The target, a putative endonuclease from Flavobacteriaceae: MHFLYIIYSAKADKYYTGESNDVPARIKLHNSHRFLKAFTKAASDWKIKLIFKCENKTDAVFLERYIKRMKSRKFIQKIIERPDILEEILSTR

The starting binder, a nanobody: DVQLVESGGGLVQPGGSLRLSCAASGFTTNNYVMGWFRQAPGKEREFIGAIFWSDGTTYYAVSEKGRFTISRDNSKNTLYLQMNSLRPEDTAVYYCAARRFRAIRVIPEGGPYWGQGTLVTVSS

Co-folded model of the target and the binder:
Amino acid sequence: MHFLYIIYSAKADKYYTGESNDVPARIKLHNSHRFLKAFTKAASDWKIKLIFKCENKTDAVFLERYIKRMKSRKFIQKIIERPDILEEILSTR
Amino acid sequence: DVQLVESGGGLVQPGGSLRLSCAASGFTTNNYVMGWFRQAPGKEREFIGAIFWSDGTTYYAVSEKGRFTISRDNSKNTLYLQMNSLRPEDTAVYYCAARRFRAIRVIPEGGPYWGQGTLVTVSS
Repeated sequence: MHFLYIIYSAKADKYYTGESNDVPARIKLHNSHRFLKAFTKAASDWKIKLIFKCENKTDAVFLERYIKRMKSRKFIQKIIERPDILEEILSTR
Repeated sequence: DVQLVESGGGLVQPGGSLRLSCAASGFTTNNYVMGWFRQAPGKEREFIGAIFWSDGTTYYAVSEKGRFTISRDNSKNTLYLQMNSLRPEDTAVYYCAARRFRAIRVIPEGGPYWGQGTLVTVSS
């Protein structure tokens, strides 16, 4: 069981995209700064905006990479507003 | 059309328990997610947790760990929220929400399908 997630920090005014089999635990690690090299180390108020359940890890990793390559705040906001975009991306892979 | 109907709210003493129900209709497949939110007076709507209908996988907001349990009855298309060890701070209108596809939108954006809400009051 694997998830794609999008989190947001109001303090940093930034989004972050990741994947995990345990999103609550992963967010706790982001907010406690236990990832020494993580982008999310810049803030401690990360909150989940979206969780998308994938069939497998391969799909979750694919979506994560797809979103990260786009490097677009507008695209992330669009996904949060209309998450079925993620299904569309997977179906056209 | 999708319809969600909550029930089970009411007055309960501190330390008590309560089970909320949300009956769902209008979904043509099991490829959807349902969740619980609450809104106390003067506060933002707060995500509690959700369940993916296809396989029963649950997800809880970190703040509600251990006291609240989400479950379902697939044969009745009904979502449950079991709340234990209730406190006055749990006083709120509790909302059921649903979405087609495998995504949960979390605080403040649940939905797009919402129930009418059911009031839970925790007071002596």

The site centres on a target strand running from Ile48 to Cys54, with Phe3 and the helical residues Pro24, Pro83 and Glu87 nearby. All structures and binding effects here are computed, not measured. Numbering is sequential along each chain, with no antibody scheme. Each step modifies the parent, meaning the best design so far.

## Step 1: Position 108

Problem: Is proline 108 to phenylalanine, in the binder's CDR3, tolerated without loss of affinity?

Solution: No, predicted affinity falls. Neither version can be placed reliably on the target, so contacts cannot explain the loss. Pro108 stays.

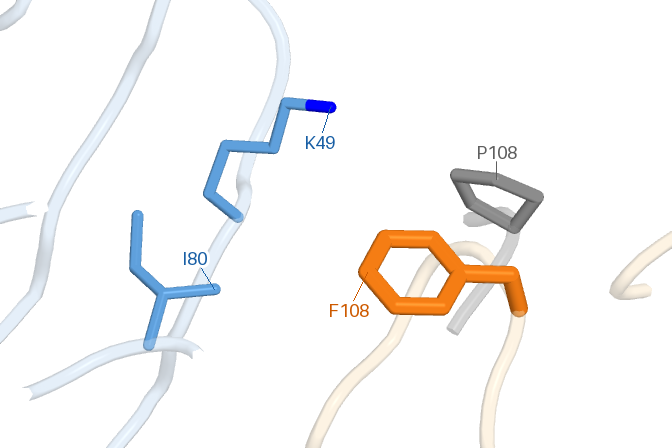
Proline 108 to phenylalanine, with the old side chain gray, the new one orange, and target Lys49 and Ile80 blue. These views use one predicted model apiece and draw its polar contacts as dashes; the text follows the consensus of the predictions, so the two can differ.

## Step 2: Position 52

Problem: What verdict would you give phenylalanine 52 to tyrosine, in the binder's CDR2?

Solution: Unfavourable; predicted binding goes down. The binder's placement remains uncertain, leaving the cost of the added hydroxyl unexplained. The parent is kept.

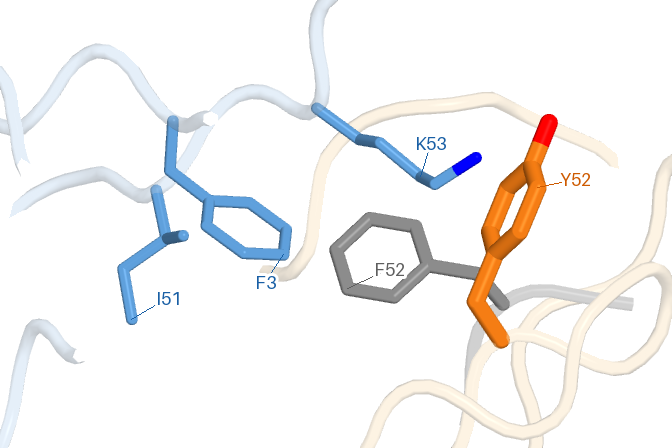
Phenylalanine 52 to tyrosine, with target Phe3, Ile51 and Lys53.

## Step 3: Positions 106 and 107

Problem: Where does a CDR3 variant with valine 106 to threonine and isoleucine 107 to aspartate stand relative to the parent?

Solution: Ahead in predicted binding, and both replacements carry forward. A credible bound arrangement now appears. Binder Thr106 hydrogen-bonds to the backbone of target Ile48 and pairs backbone to backbone with target Lys49, which binder Asp107 just grazes. Threonine's hydroxyl, absent from valine, may help align the loop with the strand, but neither replacement can be credited alone.

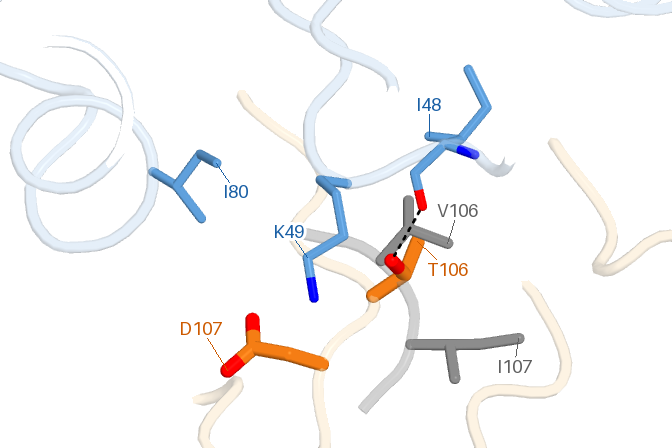
Valine 106 to threonine and isoleucine 107 to aspartate, with target Ile48, Lys49 and Ile80.

## Step 4: Position 104

Problem: Does CDR3 tolerate isoleucine 104 to tryptophan?

Solution: No, predicted affinity drops sharply. Binder Ile104 shares a backbone hydrogen bond with target Ile51, whereas the tryptophan variant has no dependable placement. The bulky ring may disrupt strand pairing. Ile104 stays.

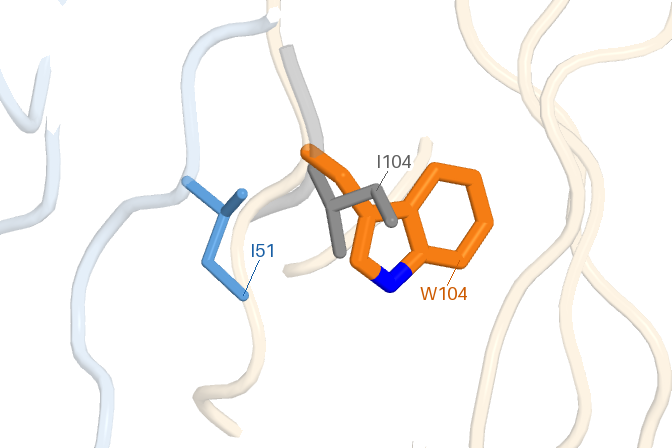
Isoleucine 104 to tryptophan, with target Ile51.

## Step 5: Positions 52 and 99

Problem: How would you judge phenylalanine 52 to leucine in CDR2, together with arginine 99 to tryptophan in CDR3?

Solution: Unfavourable; modelled binding declines, and the parent stands. Leucine keeps phenylalanine's contact with target Lys53 but loses Phe3, while tryptophan gives up arginine's packing against target Pro83. Binder Arg102 also releases target Lys53, although binder Thr57 and Ala103 gain contacts. Either replacement could be responsible.

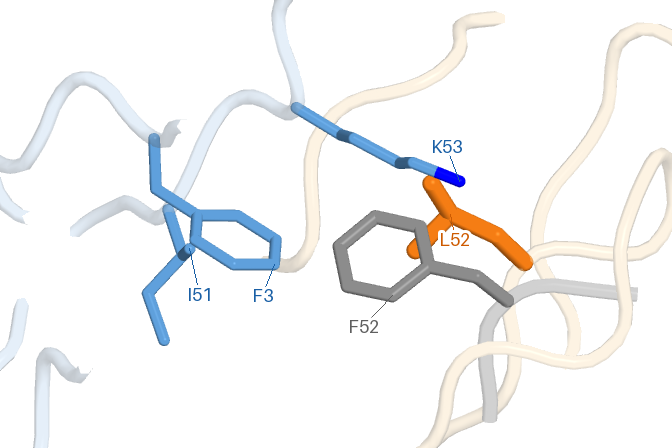
Phenylalanine 52 to leucine, with target Phe3, Ile51 and Lys53.

## Step 6: Position 57

Problem: Where does threonine 57 to serine, in CDR2, leave the binder relative to its parent?

Solution: About level in predicted binding. Threonine only brushes target Met1 and Phe3; the smaller serine rests against Met1 and hydrogen-bonds to target Lys53. Binder Arg105 also gains a salt bridge to target Glu81. The extra contacts bring no clear benefit, and Thr57 stays.

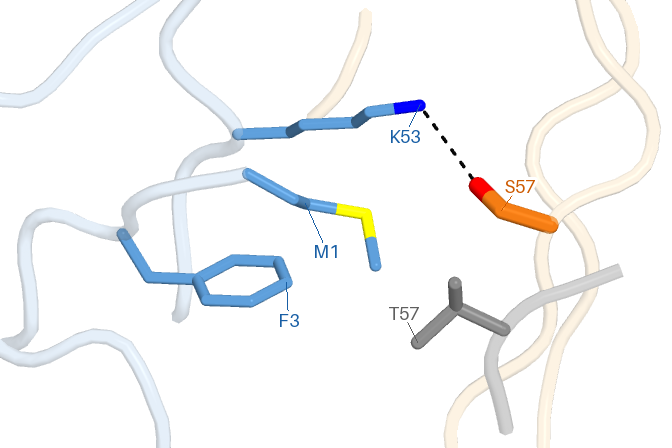
Threonine 57 to serine, with target Met1, Phe3 and Lys53.

## Step 7: Position 101

Problem: Is phenylalanine 101 to glycine, in CDR3, tolerated without loss of affinity?

Solution: Yes, and predicted affinity even improves greatly. The ring lies against target Phe52, Pro83, Asp84 and Glu87, while glycine makes no lasting contact, so contacts alone do not explain the gain. Perhaps glycine lets the loop bend more favourably, or removes a greasy ring from beside acidic groups. Gly101 carries forward.

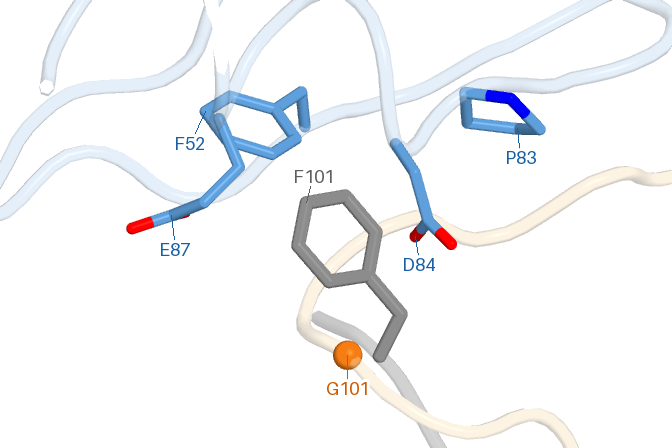
Phenylalanine 101 to glycine, with target Phe52, Pro83, Asp84 and Glu87.

## Step 8: Position 52

Problem: What verdict would you give the binder's phenylalanine 52 to leucine on its own?

Solution: Strongly unfavourable; computed binding goes far down. Leucine again touches target Lys53 but misses Phe3, and binder Arg102 loses packing and a hydrogen bond with Lys53. New hydrogen bonds elsewhere apparently cannot replace the fit of a flat aromatic ring. The binder keeps Phe52.

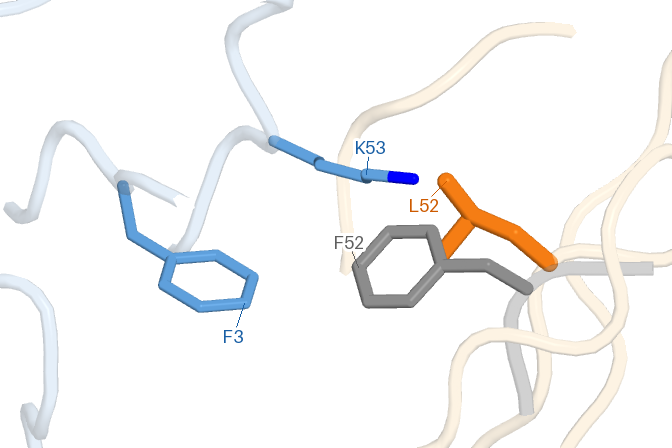
Phenylalanine 52 to leucine, with target Phe3 and Lys53.

## Step 9: Position 105

Problem: How does arginine 105 to valine, in CDR3, compare with the parent?

Solution: It comes out ahead in predicted binding and becomes the parent. Arginine's hydrogen bond to the backbone of target Ile80 gives way to valine packing against target Leu50. Binder Ser54, Arg99 and Thr106 gain contacts with target Lys53, Pro83 and Ile48, respectively. Short, hydrophobic and at home in strands, valine plausibly suits this stretch of paired backbone.

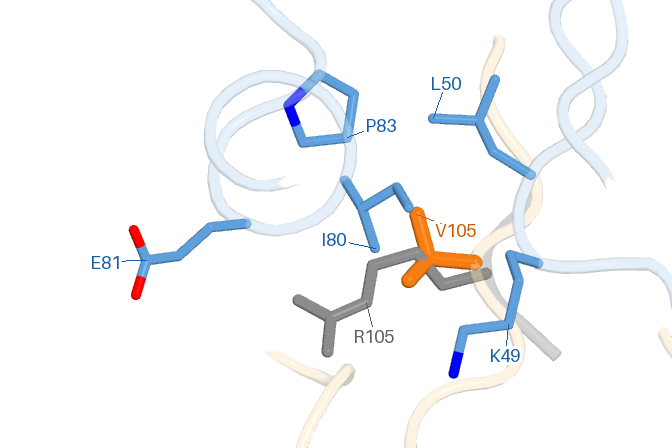
Arginine 105 to valine, with target Lys49, Leu50, Ile80, Glu81 and Pro83.

## Step 10: Positions 52 and 59

Problem: Can CDR2 accept phenylalanine 52 to glutamate and tyrosine 59 to glutamate without losing affinity?

Solution: No, the predicted loss is large. Binder Glu52 forms a salt bridge with target Lys53 but lacks the ring's packing against target Phe3 and Ile51. Binder Glu59 retains target Ile51 but loses Pro24 and Ile48. Carboxylates probably cover this hydrophobic patch poorly, though the two effects cannot be separated. Neither is kept.

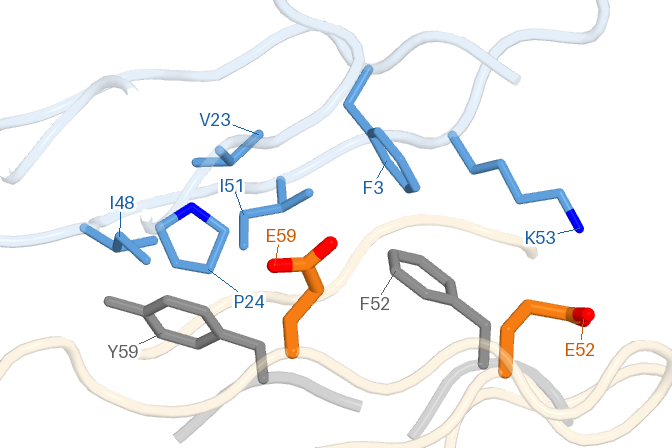
Phenylalanine 52 and tyrosine 59 to glutamate, with target Phe3, Pro24, Ile48, Ile51 and Lys53.

## Step 11: Position 54

Problem: What is your verdict on serine 54 to aspartate, in CDR2?

Solution: Neutral; predicted binding is essentially flat. A hydrogen bond to target Lys53 becomes a salt bridge. The added attraction may be offset by the cost of stripping water from the charges. Ser54 stays.

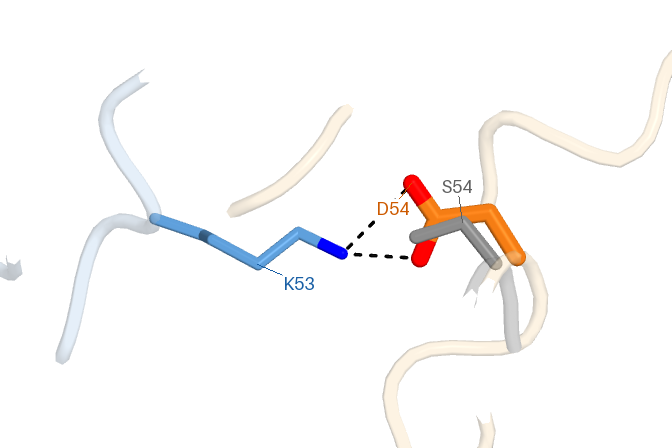
Serine 54 to aspartate, with target Lys53.

## Step 12: Position 103

Problem: Where would you place alanine 103 to leucine, in CDR3, relative to the parent?

Solution: Far behind in modelled binding. Alanine touches target Pro83, and leucine reaches target Leu50 and Phe52 as well. However, binder Ser54 loses target Lys53 and binder Arg99 loses Pro83, suggesting that the larger side chain shifts the binder out of position. Ala103 stays.

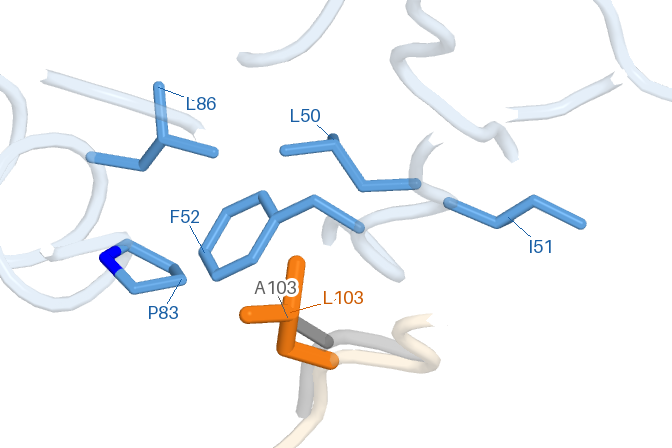
Alanine 103 to leucine, with target Leu50, Ile51, Phe52, Pro83 and Leu86.

## Step 13: Positions 54 and 105

Problem: Are serine 54 to tryptophan in CDR2 and valine 105 to methionine in CDR3 tolerated together?

Solution: No, expected affinity falls steeply. Tryptophan merely skims target Lys53, where serine makes a hydrogen bond, and methionine meets target Pro83 instead of Leu50. Binder Arg102 also loses contacts with Lys53. Added bulk at either position could be the cause. The parent is retained.

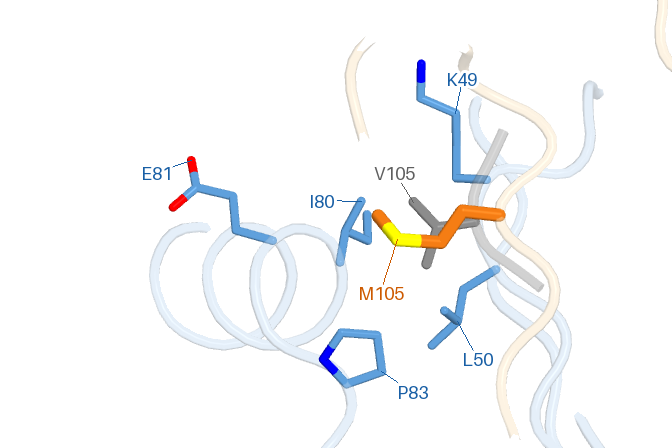
Valine 105 to methionine, with target Lys49, Leu50, Ile80, Glu81 and Pro83.

## Step 14: Positions 52 and 103

Problem: How would you rate the binder's phenylalanine 52 to asparagine combined with alanine 103 to serine?

Solution: Very unfavourable; predicted binding drops heavily, and neither is kept. Asparagine loses target Phe3 and Ile51 and hardly reaches Lys53, with which binder Ser54 and Arg102 also lose hydrogen bonds. Serine preserves alanine's contact with target Pro83. The missing ring is the likelier cause, given step 8, but serine may contribute.

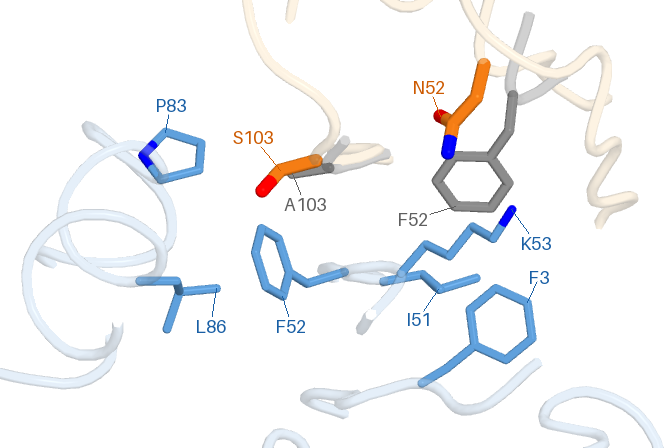
Phenylalanine 52 to asparagine and alanine 103 to serine, with target Phe3, Ile51, Lys53 and Pro83.

## Step 15: Position 104

Problem: Where does isoleucine 104 to asparagine, in CDR3, stand against the parent?

Solution: Far behind in computed binding. The backbone hydrogen bond with target Ile51 survives, and asparagine even adds packing there. Binder Arg102, however, trades some contacts with target Lys53 for a hydrogen bond to target Glu87. Isoleucine's branching may hold the extended backbone better than asparagine or tryptophan can. Ile104 stays.

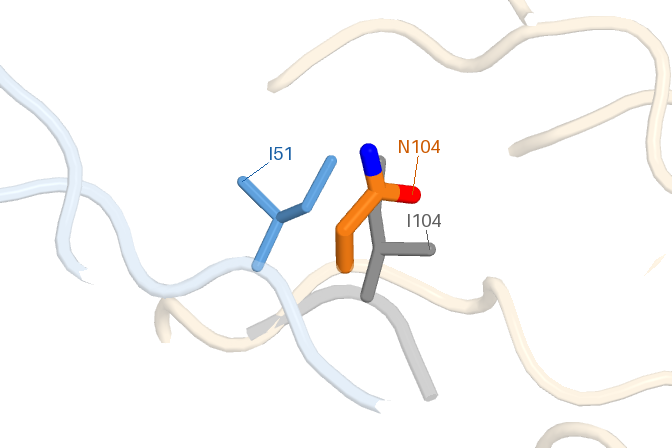
Isoleucine 104 to asparagine, with target Ile51.

## Step 16: Position 59

Problem: Is tyrosine 59 to arginine, in CDR2, tolerated?

Solution: Yes, with predicted affinity about unchanged. Arginine keeps target Pro24 and Ile51 and exchanges Ile48 for Phe3, while binder Val62 picks up target Ile48. Arginine's long hydrocarbon stem may stand in for the ring. With no clear gain, Tyr59 stays.

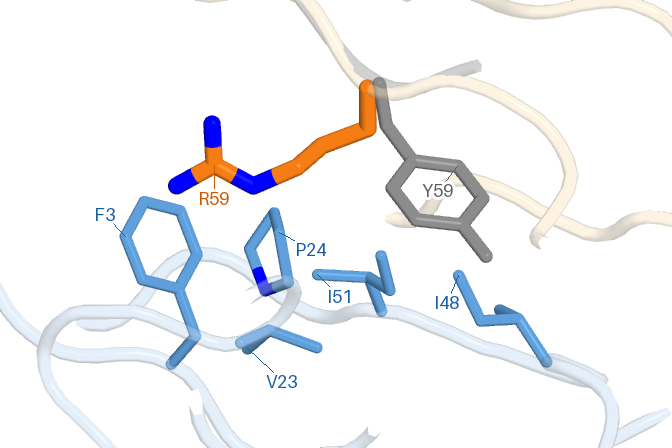
Tyrosine 59 to arginine, with target Phe3, Val23, Pro24, Ile48 and Ile51.

## What the target favours

The best design is the step 9 variant, predicted to bind far better than the start. It carries Gly101, Val105, Thr106 and Asp107.

Its sequence: DVQLVESGGGLVQPGGSLRLSCAASGFTTNNYVMGWFRQAPGKEREFIGAIFWSDGTTYYAVSEKGRFTISRDNSKNTLYLQMNSLRPEDTAVYYCAARRGRAIVTDPEGGPYWGQGTLVTVSS

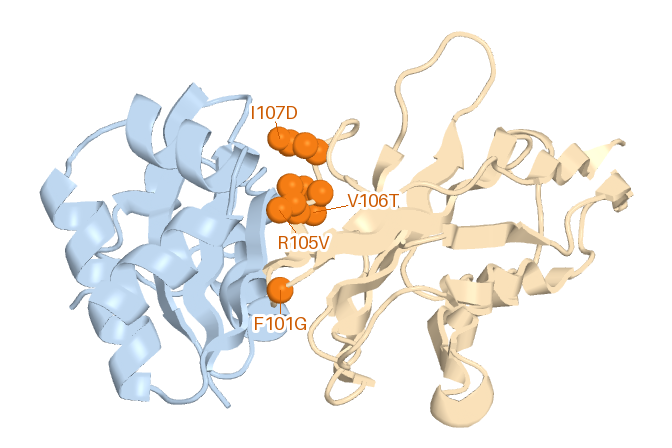
The final complex, with the target pale blue, the binder pale orange, and side chains that differ from the start as orange spheres.

The predictions favour a CDR3 that pairs with the target strand, with the backbones of binder Arg102, Ile104 and Thr106 bonded to target Lys53, Ile51 and Lys49. In this loop they prefer glycine at 101, a small alanine at 103 against target Pro83, branched isoleucine at 104 and compact valine at 105 against target Leu50. Binder Thr106 adds a hydrogen bond to target Ile48, while binder Arg102 and Asp107 form salt bridges with target Glu87 and Lys49.

In CDR2, they favour phenylalanine at 52 over target Phe3, Ile51 and Lys53, and tyrosine or arginine at 59 against target Pro24 and Ile51. Serine or aspartate at 54 serves target Lys53, which also forms a salt bridge with binder Asp55.

They argue against replacing binder Phe52 or Ile104, putting leucine at 103, enlarging 54 and 105 together, or laying a pair of glutamates on the hydrophobic patch. Extra contacts alone are a poor guide to predicted affinity here.